# Reading a minibinder interface on 3-dehydroquinate dehydratase

The target is a bacterial 3-dehydroquinate dehydratase, an enzyme of the shikimate pathway to aromatic amino acids.

Target sequence: MNDLNSSSILLLNGPNLNLLGEREPLIYGTKTLVELEKSLTIRAKGLGYRLITKQSNSEGCLIDLIQRFRHGTDQSAAGIIINPAAYTHTSVAIRDALIAAKLPSIEVHISQLAKRESFRQKSLISDVVLGTVSGFGLYGYELALLALVNHLEDV

The starting minibinder has 94 residues: GKVRTITVPFVTRSGREYRVVVNYRKTKKGIYLVSLRLVDKNGNVLGQLIPEKPVKKKPNVTVSVKNPVSEEEDIFLKFIEALREALKRAAASN

Backbone model:
Amino acid sequence: MNDLNSSSILLLNGPNLNLLGEREPLIYGTKTLVELEKSLTIRAKGLGYRLITKQSNSEGCLIDLIQRFRHGTDQSAAGIIINPAAYTHTSVAIRDALIAAKLPSIEVHISQLAKRESFRQKSLISDVVLGTVSGFGLYGYELALLALVNHLEDV
Amino acid sequence: GKVRTITVPFVTRSGREYRVVVNYRKTKKGIYLVSLRLVDKNGNVLGQLIPEKPVKKKPNVTVSVKNPVSEEEDIFLKFIEALREALKRAAASN
Repeated sequence: MNDLNSSSILLLNGPNLNLLGEREPLIYGTKTLVELEKSLTIRAKGLGYRLITKQSNSEGCLIDLIQRFRHGTDQSAAGIIINPAAYTHTSVAIRDALIAAKLPSIEVHISQLAKRESFRQKSLISDVVLGTVSGFGLYGYELALLALVNHLEDV
Repeated sequence: GKVRTITVPFVTRSGREYRVVVNYRKTKKGIYLVSLRLVDKNGNVLGQLIPEKPVKKKPNVTVSVKNPVSEEEDIFLKFIEALREALKRAAASN
């Protein structure tokens, strides 16, 4: 009867996103990653979810985090919001980790991928997640959270 | 079903003009979202949400911002309101 008590959402940010607020403020704004995580945590709490925030430059660490919170465990999250940063274009391993985790996931990018170098225009992630949000700057994370919560509460 | 489009314009407090462009399919089972785009007055896509597969139910989105303090926050709030209006229109159409 009460076998589902997960109310957490995992937010993962990949390489270099710890530098938000320092680099390219016209593209990424002046808000730091910590400020983003705080505001999004407050938003998630208002929606009834605990936000678990993690950032790593390491592919392996991101994979370990996805595994830790995967479906069917005591630590299982209800879903994932992931900005894989550069690993979007190169990491079959993160792609496979997301498949194995069996959690509803939303991919986020701060900028539009189509306006980048050709090797950055392809996502290895997009076809294994529920959907992709791009080009909304940091508000893309809020949109992703809303979309994920709507999915989770859709009967 | 055919992909249909609804466009809802909005204007921020600063007077800047934008549009929410919703592409969707309507079937006997309901509305299926194909894409959401934020577009400026010149047609530039500033942001988008693209589901991997069309989403069957219309989103029930609620965002509350008591006093928006920046242009970005005003854009986002009005985008959400315009999206809600677009989805209502899509549900009401034949």

The site on the target includes a strand from G131 to S134, flanked by the loop residues L130 and F136. Beside it lies a helical surface carrying Y139, E142, L143, L146 and N150, with R43 nearby.

Every structure here is computed, and every verdict on binding comes from a prediction rather than a measurement. Each design makes one edit to the baseline, the best design so far.

## 1. K57->V

Binder K57 sits in a loop and has no steady contact with the target. Predicted affinity after K57->V stands above that of the baseline, so the edit is carried forward.

The valine only grazes target N150, but the backbone of binder K56 gains a hydrogen bond to that residue, while binder E72 loses its packing against target Y139. A short, branched side chain may settle the loop in a shape that favors the new bond.

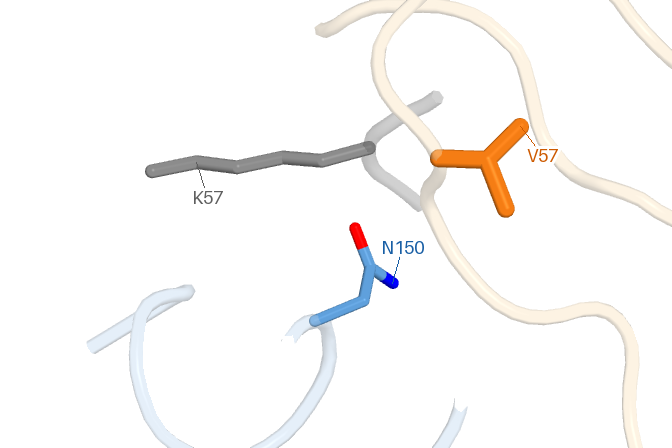
K57->V near target N150, with the old binder laid onto the new pose, the old side chain gray, the new one orange and the target blue. The close-ups each come from a single predicted structure, whose polar contacts are dashed; only those that persist from model to model count as bonds in the text.

## 2. L49->R

L49, on the binder's fourth strand, rests against target V133 and L143. Changing it to arginine greatly loosens the predicted grip.

The variant cannot be placed on the target with confidence. The likely problem is a charge pushed into a hydrophobic patch.

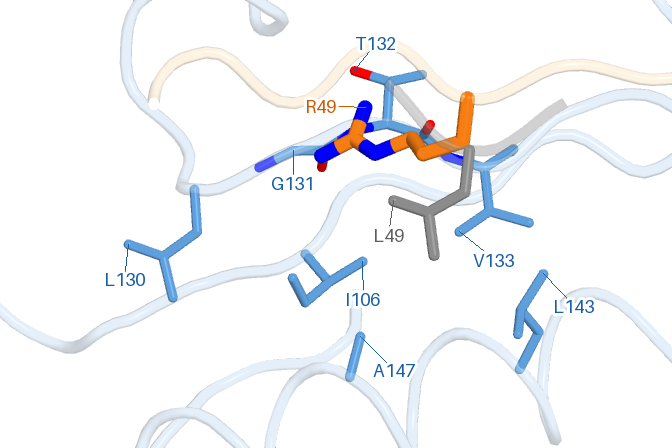
L49->R laid onto the earlier pose, among target residues including I106, V133 and L143.

## 3. L49->K

Lysine now replaces the same leucine beside target V133 and L143. The status of L49->K is a predicted affinity far below the baseline's.

Again, no reliable bound arrangement emerges. Both long, positive side chains fare badly, which suggests that this patch cannot repay the cost of stripping water from a charge. L49 stays.

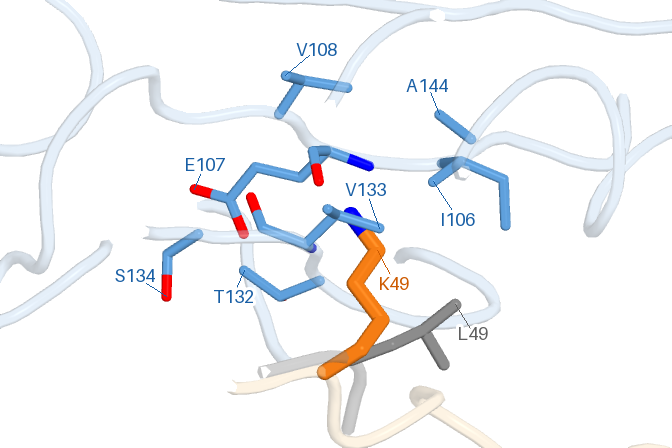
L49->K laid onto the earlier pose, with target residues including I106, V108 and V133.

## 4. E73->Y

E73, in the binder's helix, lies against target Y139 and hydrogen bonds to it. For the E73->Y variant, computed affinity falls sharply relative to the baseline.

The modelled complex is too uncertain to supply new contacts. A bulky ring may be unable to reproduce the way glutamate meets Y139.

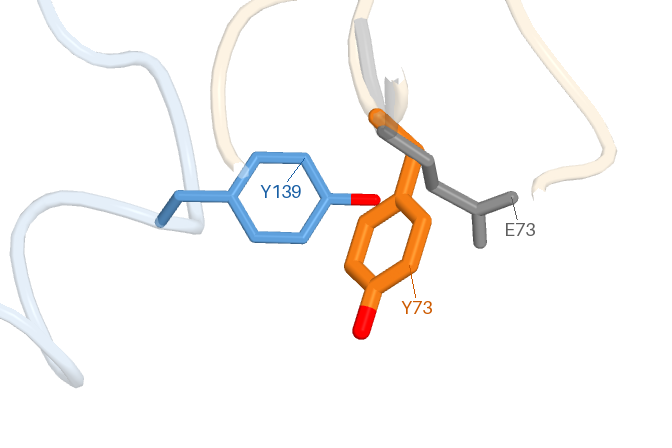
E73->Y beside target Y139.

## 5. Q48->L

Binder Q48, on the fourth strand, forms a backbone-to-backbone hydrogen bond with target S134. With Q48->L, binding drops steeply, per the model.

The backbone bond survives, and binder E52 even gains contact with target L130. The contacts do not explain this loss.

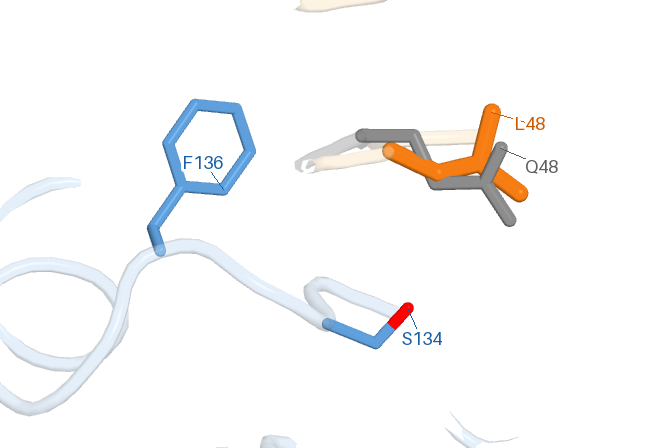
Q48->L with target S134 and F136.

## 6. I50->P

Further along that strand, binder I50 pairs its backbone with that of target T132. I'd call I50->P a heavy loser for predicted binding.

No trustworthy pose comes back. Proline lacks a backbone amide hydrogen and fits poorly within strands, so it probably disrupts the pairing between the proteins.

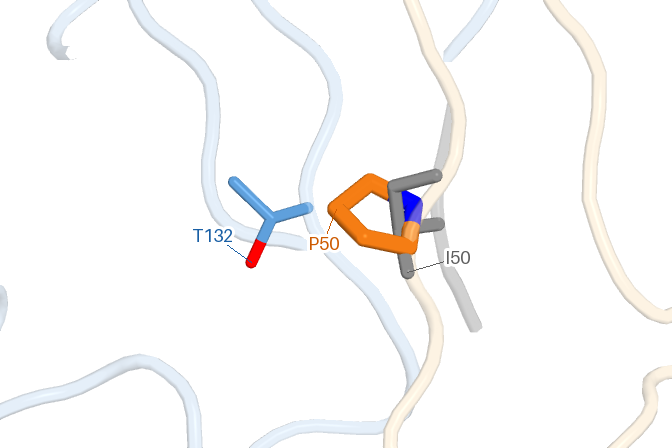
I50->P laid onto the earlier pose, next to target T132.

## 7. F76->D

F76, in the binder's helix, presses against target Y139 and E142. Expected affinity after F76->D stands far below that of the baseline.

The binder's position becomes uncertain. Aspartate removes a broad nonpolar surface and would put a negative charge near target E142, and either could hurt.

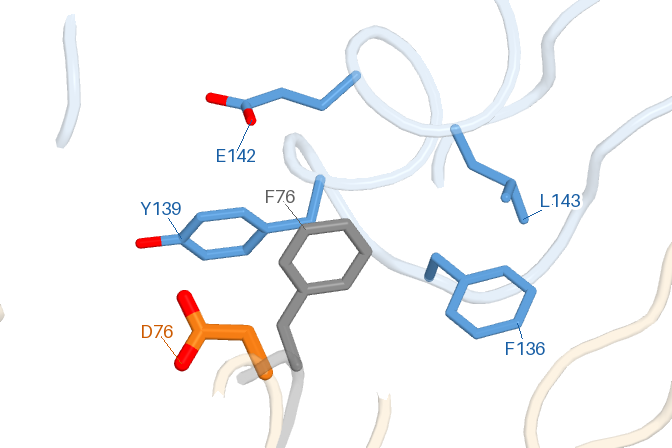
F76->D laid onto the earlier pose, with target F136, Y139, E142 and L143.

## 8. E72->N

In the baseline, binder helix residue E72 only brushes target Y139. The binder is altered by E72->N, and its modelled grip is loosened a great deal.

There is no dependable pose, and so light a contact does not explain so large a loss. One possibility is that asparagine, a poorer helix former, unsettles the binder's helix.

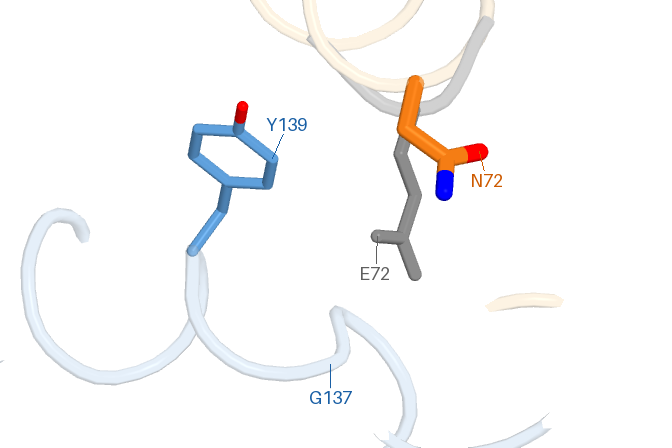
E72->N near target G137 and Y139.

## 9. L38->V

L38, on the binder's third strand, leans on target F136. The verdict on L38->V is diminished predicted affinity versus the baseline.

Valine still reaches F136, but the backbone of binder V45 loses its hydrogen bond to target Q112. The shorter side chain may shift how this edge of the binder sits.

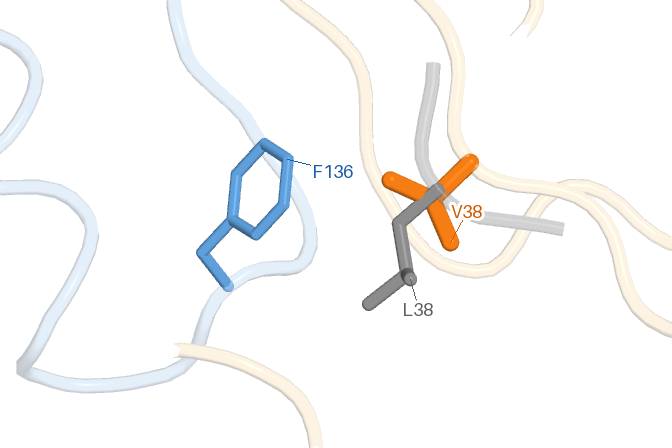
L38->V beside target F136.

## 10. E73->M

This edit puts methionine in place of binder E73, the helix residue that touches and hydrogen bonds to target Y139. For the E73->M variant, predicted affinity falls far below the baseline's.

As with tyrosine, the bound arrangement is unresolved. Neither a ring nor a flexible nonpolar chain stands in for glutamate, which suggests that its carboxylate matters.

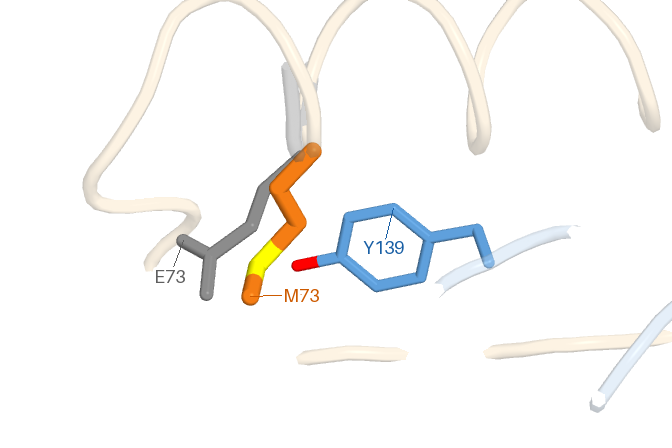
E73->M beside target Y139.

## 11. V63->S

V63, in a binder loop, makes a nonpolar contact with target L146. With V63->S, binding rises sharply, per the model, and the edit joins K57->V in the baseline.

The serine itself only skims target R43 and E142. The new bonds come from its neighbors: binder T62 gains hydrogen bonds to R43, including through its backbone, and the backbone of binder S64 bonds to E142. A small polar residue probably lets the loop settle against these charged side chains.

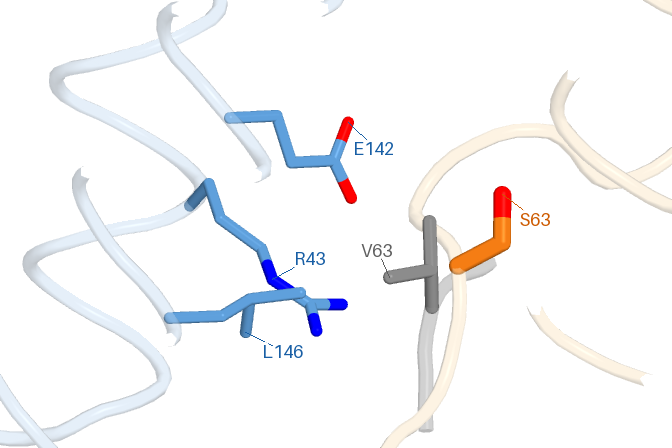
V63->S with target R43, E142 and L146.

## 12. K58->Q

Binder loop residue K58 makes glancing contact with target N150. I'd call K58->Q a loser for predicted binding, so the lysine stays.

Glutamine touches N150 just as lightly, leaving the contacts with no explanation to offer. The positive charge might help at a distance, since target E153 is nearby.

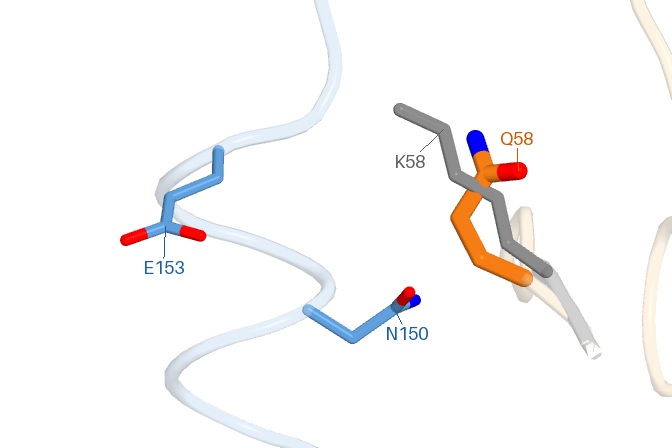
K58->Q with target N150 and E153.

## 13. F76->I

Isoleucine replaces binder F76, whose ring lies against target Y139 and E142. Computed affinity after F76->I stands far below that of the baseline.

The isoleucine meets target F136 and Y139 but gives up E142. Binder L49 loses target L143, binder E52 loses target D127, and binder S64 loses its backbone bond to E142. Together with the aspartate result, this suggests that the position needs the ring's size and shape as well as its nonpolar character.

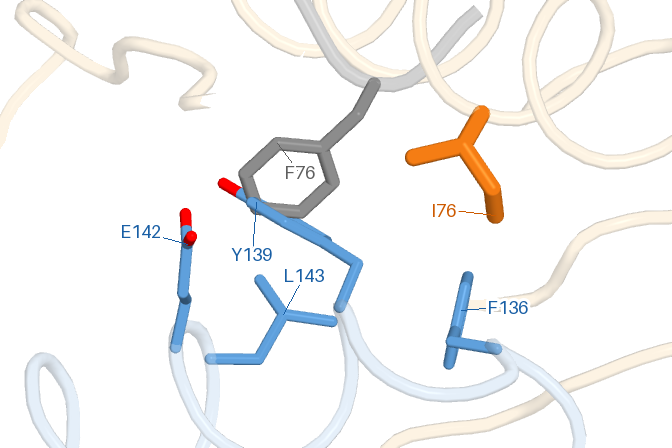
F76->I among target F136, Y139, E142 and L143.

## 14. P51->L

P51, on the binder's fourth strand, is only just in contact with target L130 and G131. Changing it to leucine tightens the predicted grip, and the edit is carried forward.

The leucine nestles against target L130, and binder E52, K53 and V55 now do too. In exchange, binder L49 loses target L143, binder E52 loses target D127, and binder K56 loses its backbone bond to target N150. The cluster around L130 appears to outweigh those losses, perhaps helped by a backbone freed from proline's ring.

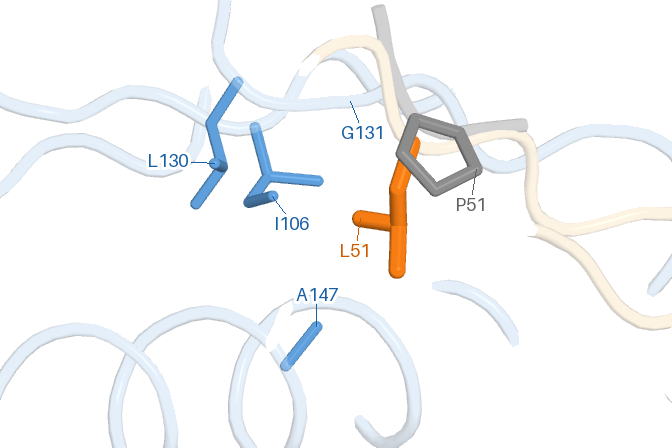
P51->L with target I106, L130, G131 and A147.

## 15. V57->R

Binder V57 sits in its loop at the fringe of target N150. The status of V57->R is a greatly diminished predicted affinity, so valine stays.

Arginine makes only faint contact with target N150 and D154. Binder E52 and K53 lose their hold on target L130, and binder V55 loses N150. Valine outranks both lysine and arginine here, plausibly because it shapes the loop better than a long, charged side chain does.

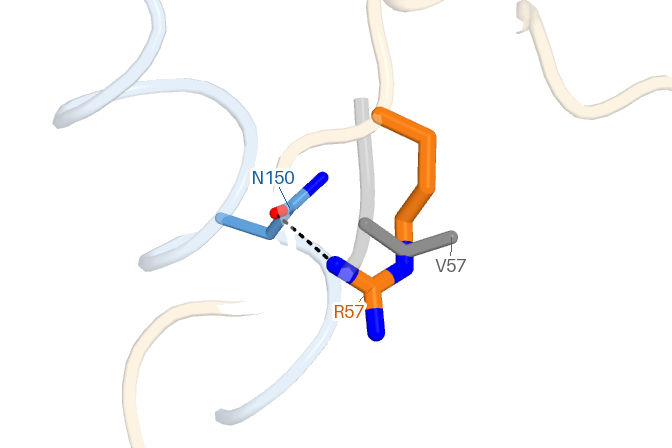
V57->R near target N150.

## The best design

The top-ranked design combines K57->V, V63->S and P51->L. It is predicted to bind far better than the start, and its interface is modelled with confidence.

Final sequence: GKVRTITVPFVTRSGREYRVVVNYRKTKKGIYLVSLRLVDKNGNVLGQLILEKPVKVKPNVTSSVKNPVSEEEDIFLKFIEALREALKRAAASN

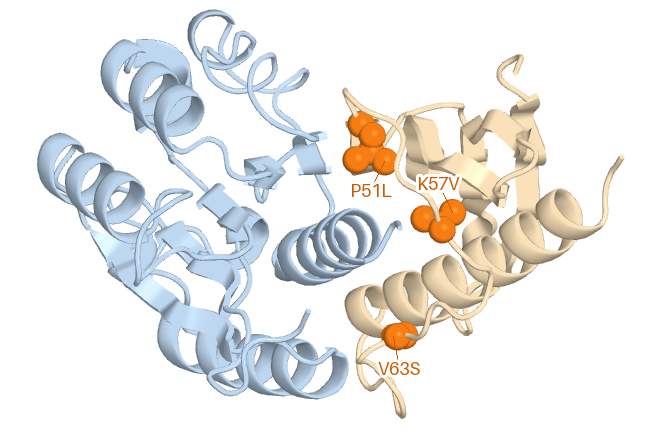
The final complex, with the target pale blue, the binder pale orange and the side chains changed by P51->L, K57->V and V63->S as orange spheres.

## What this target wants

The predictions favor a binder strand that pairs with the target's backbone, joining binder Q48, I50 and E52 to target S134, T132 and L130. Along that strand, they favor leucine at 49 against target V133 and leucine at 51 against target L130. Avoid a positive charge at 49, proline at 50 or 51, and leucine in place of Q48.

Around target F136, Y139 and L143, the predictions favor substantial nonpolar side chains. Binder position 76 prefers phenylalanine to isoleucine or aspartate, and 38 prefers leucine to valine. Binder F79 also lies against this surface, though no edit tests it. Near target Y139, keep the binder's glutamates at 72 and 73.

In the binder's loops, the predictions favor a small polar serine at 63, near target R43 and E142, a compact valine at 57 over a long positive side chain, and lysine over glutamine at 58. These residues hardly touch the target themselves, so when judging a loop edit, look also at what its neighbors gain or lose.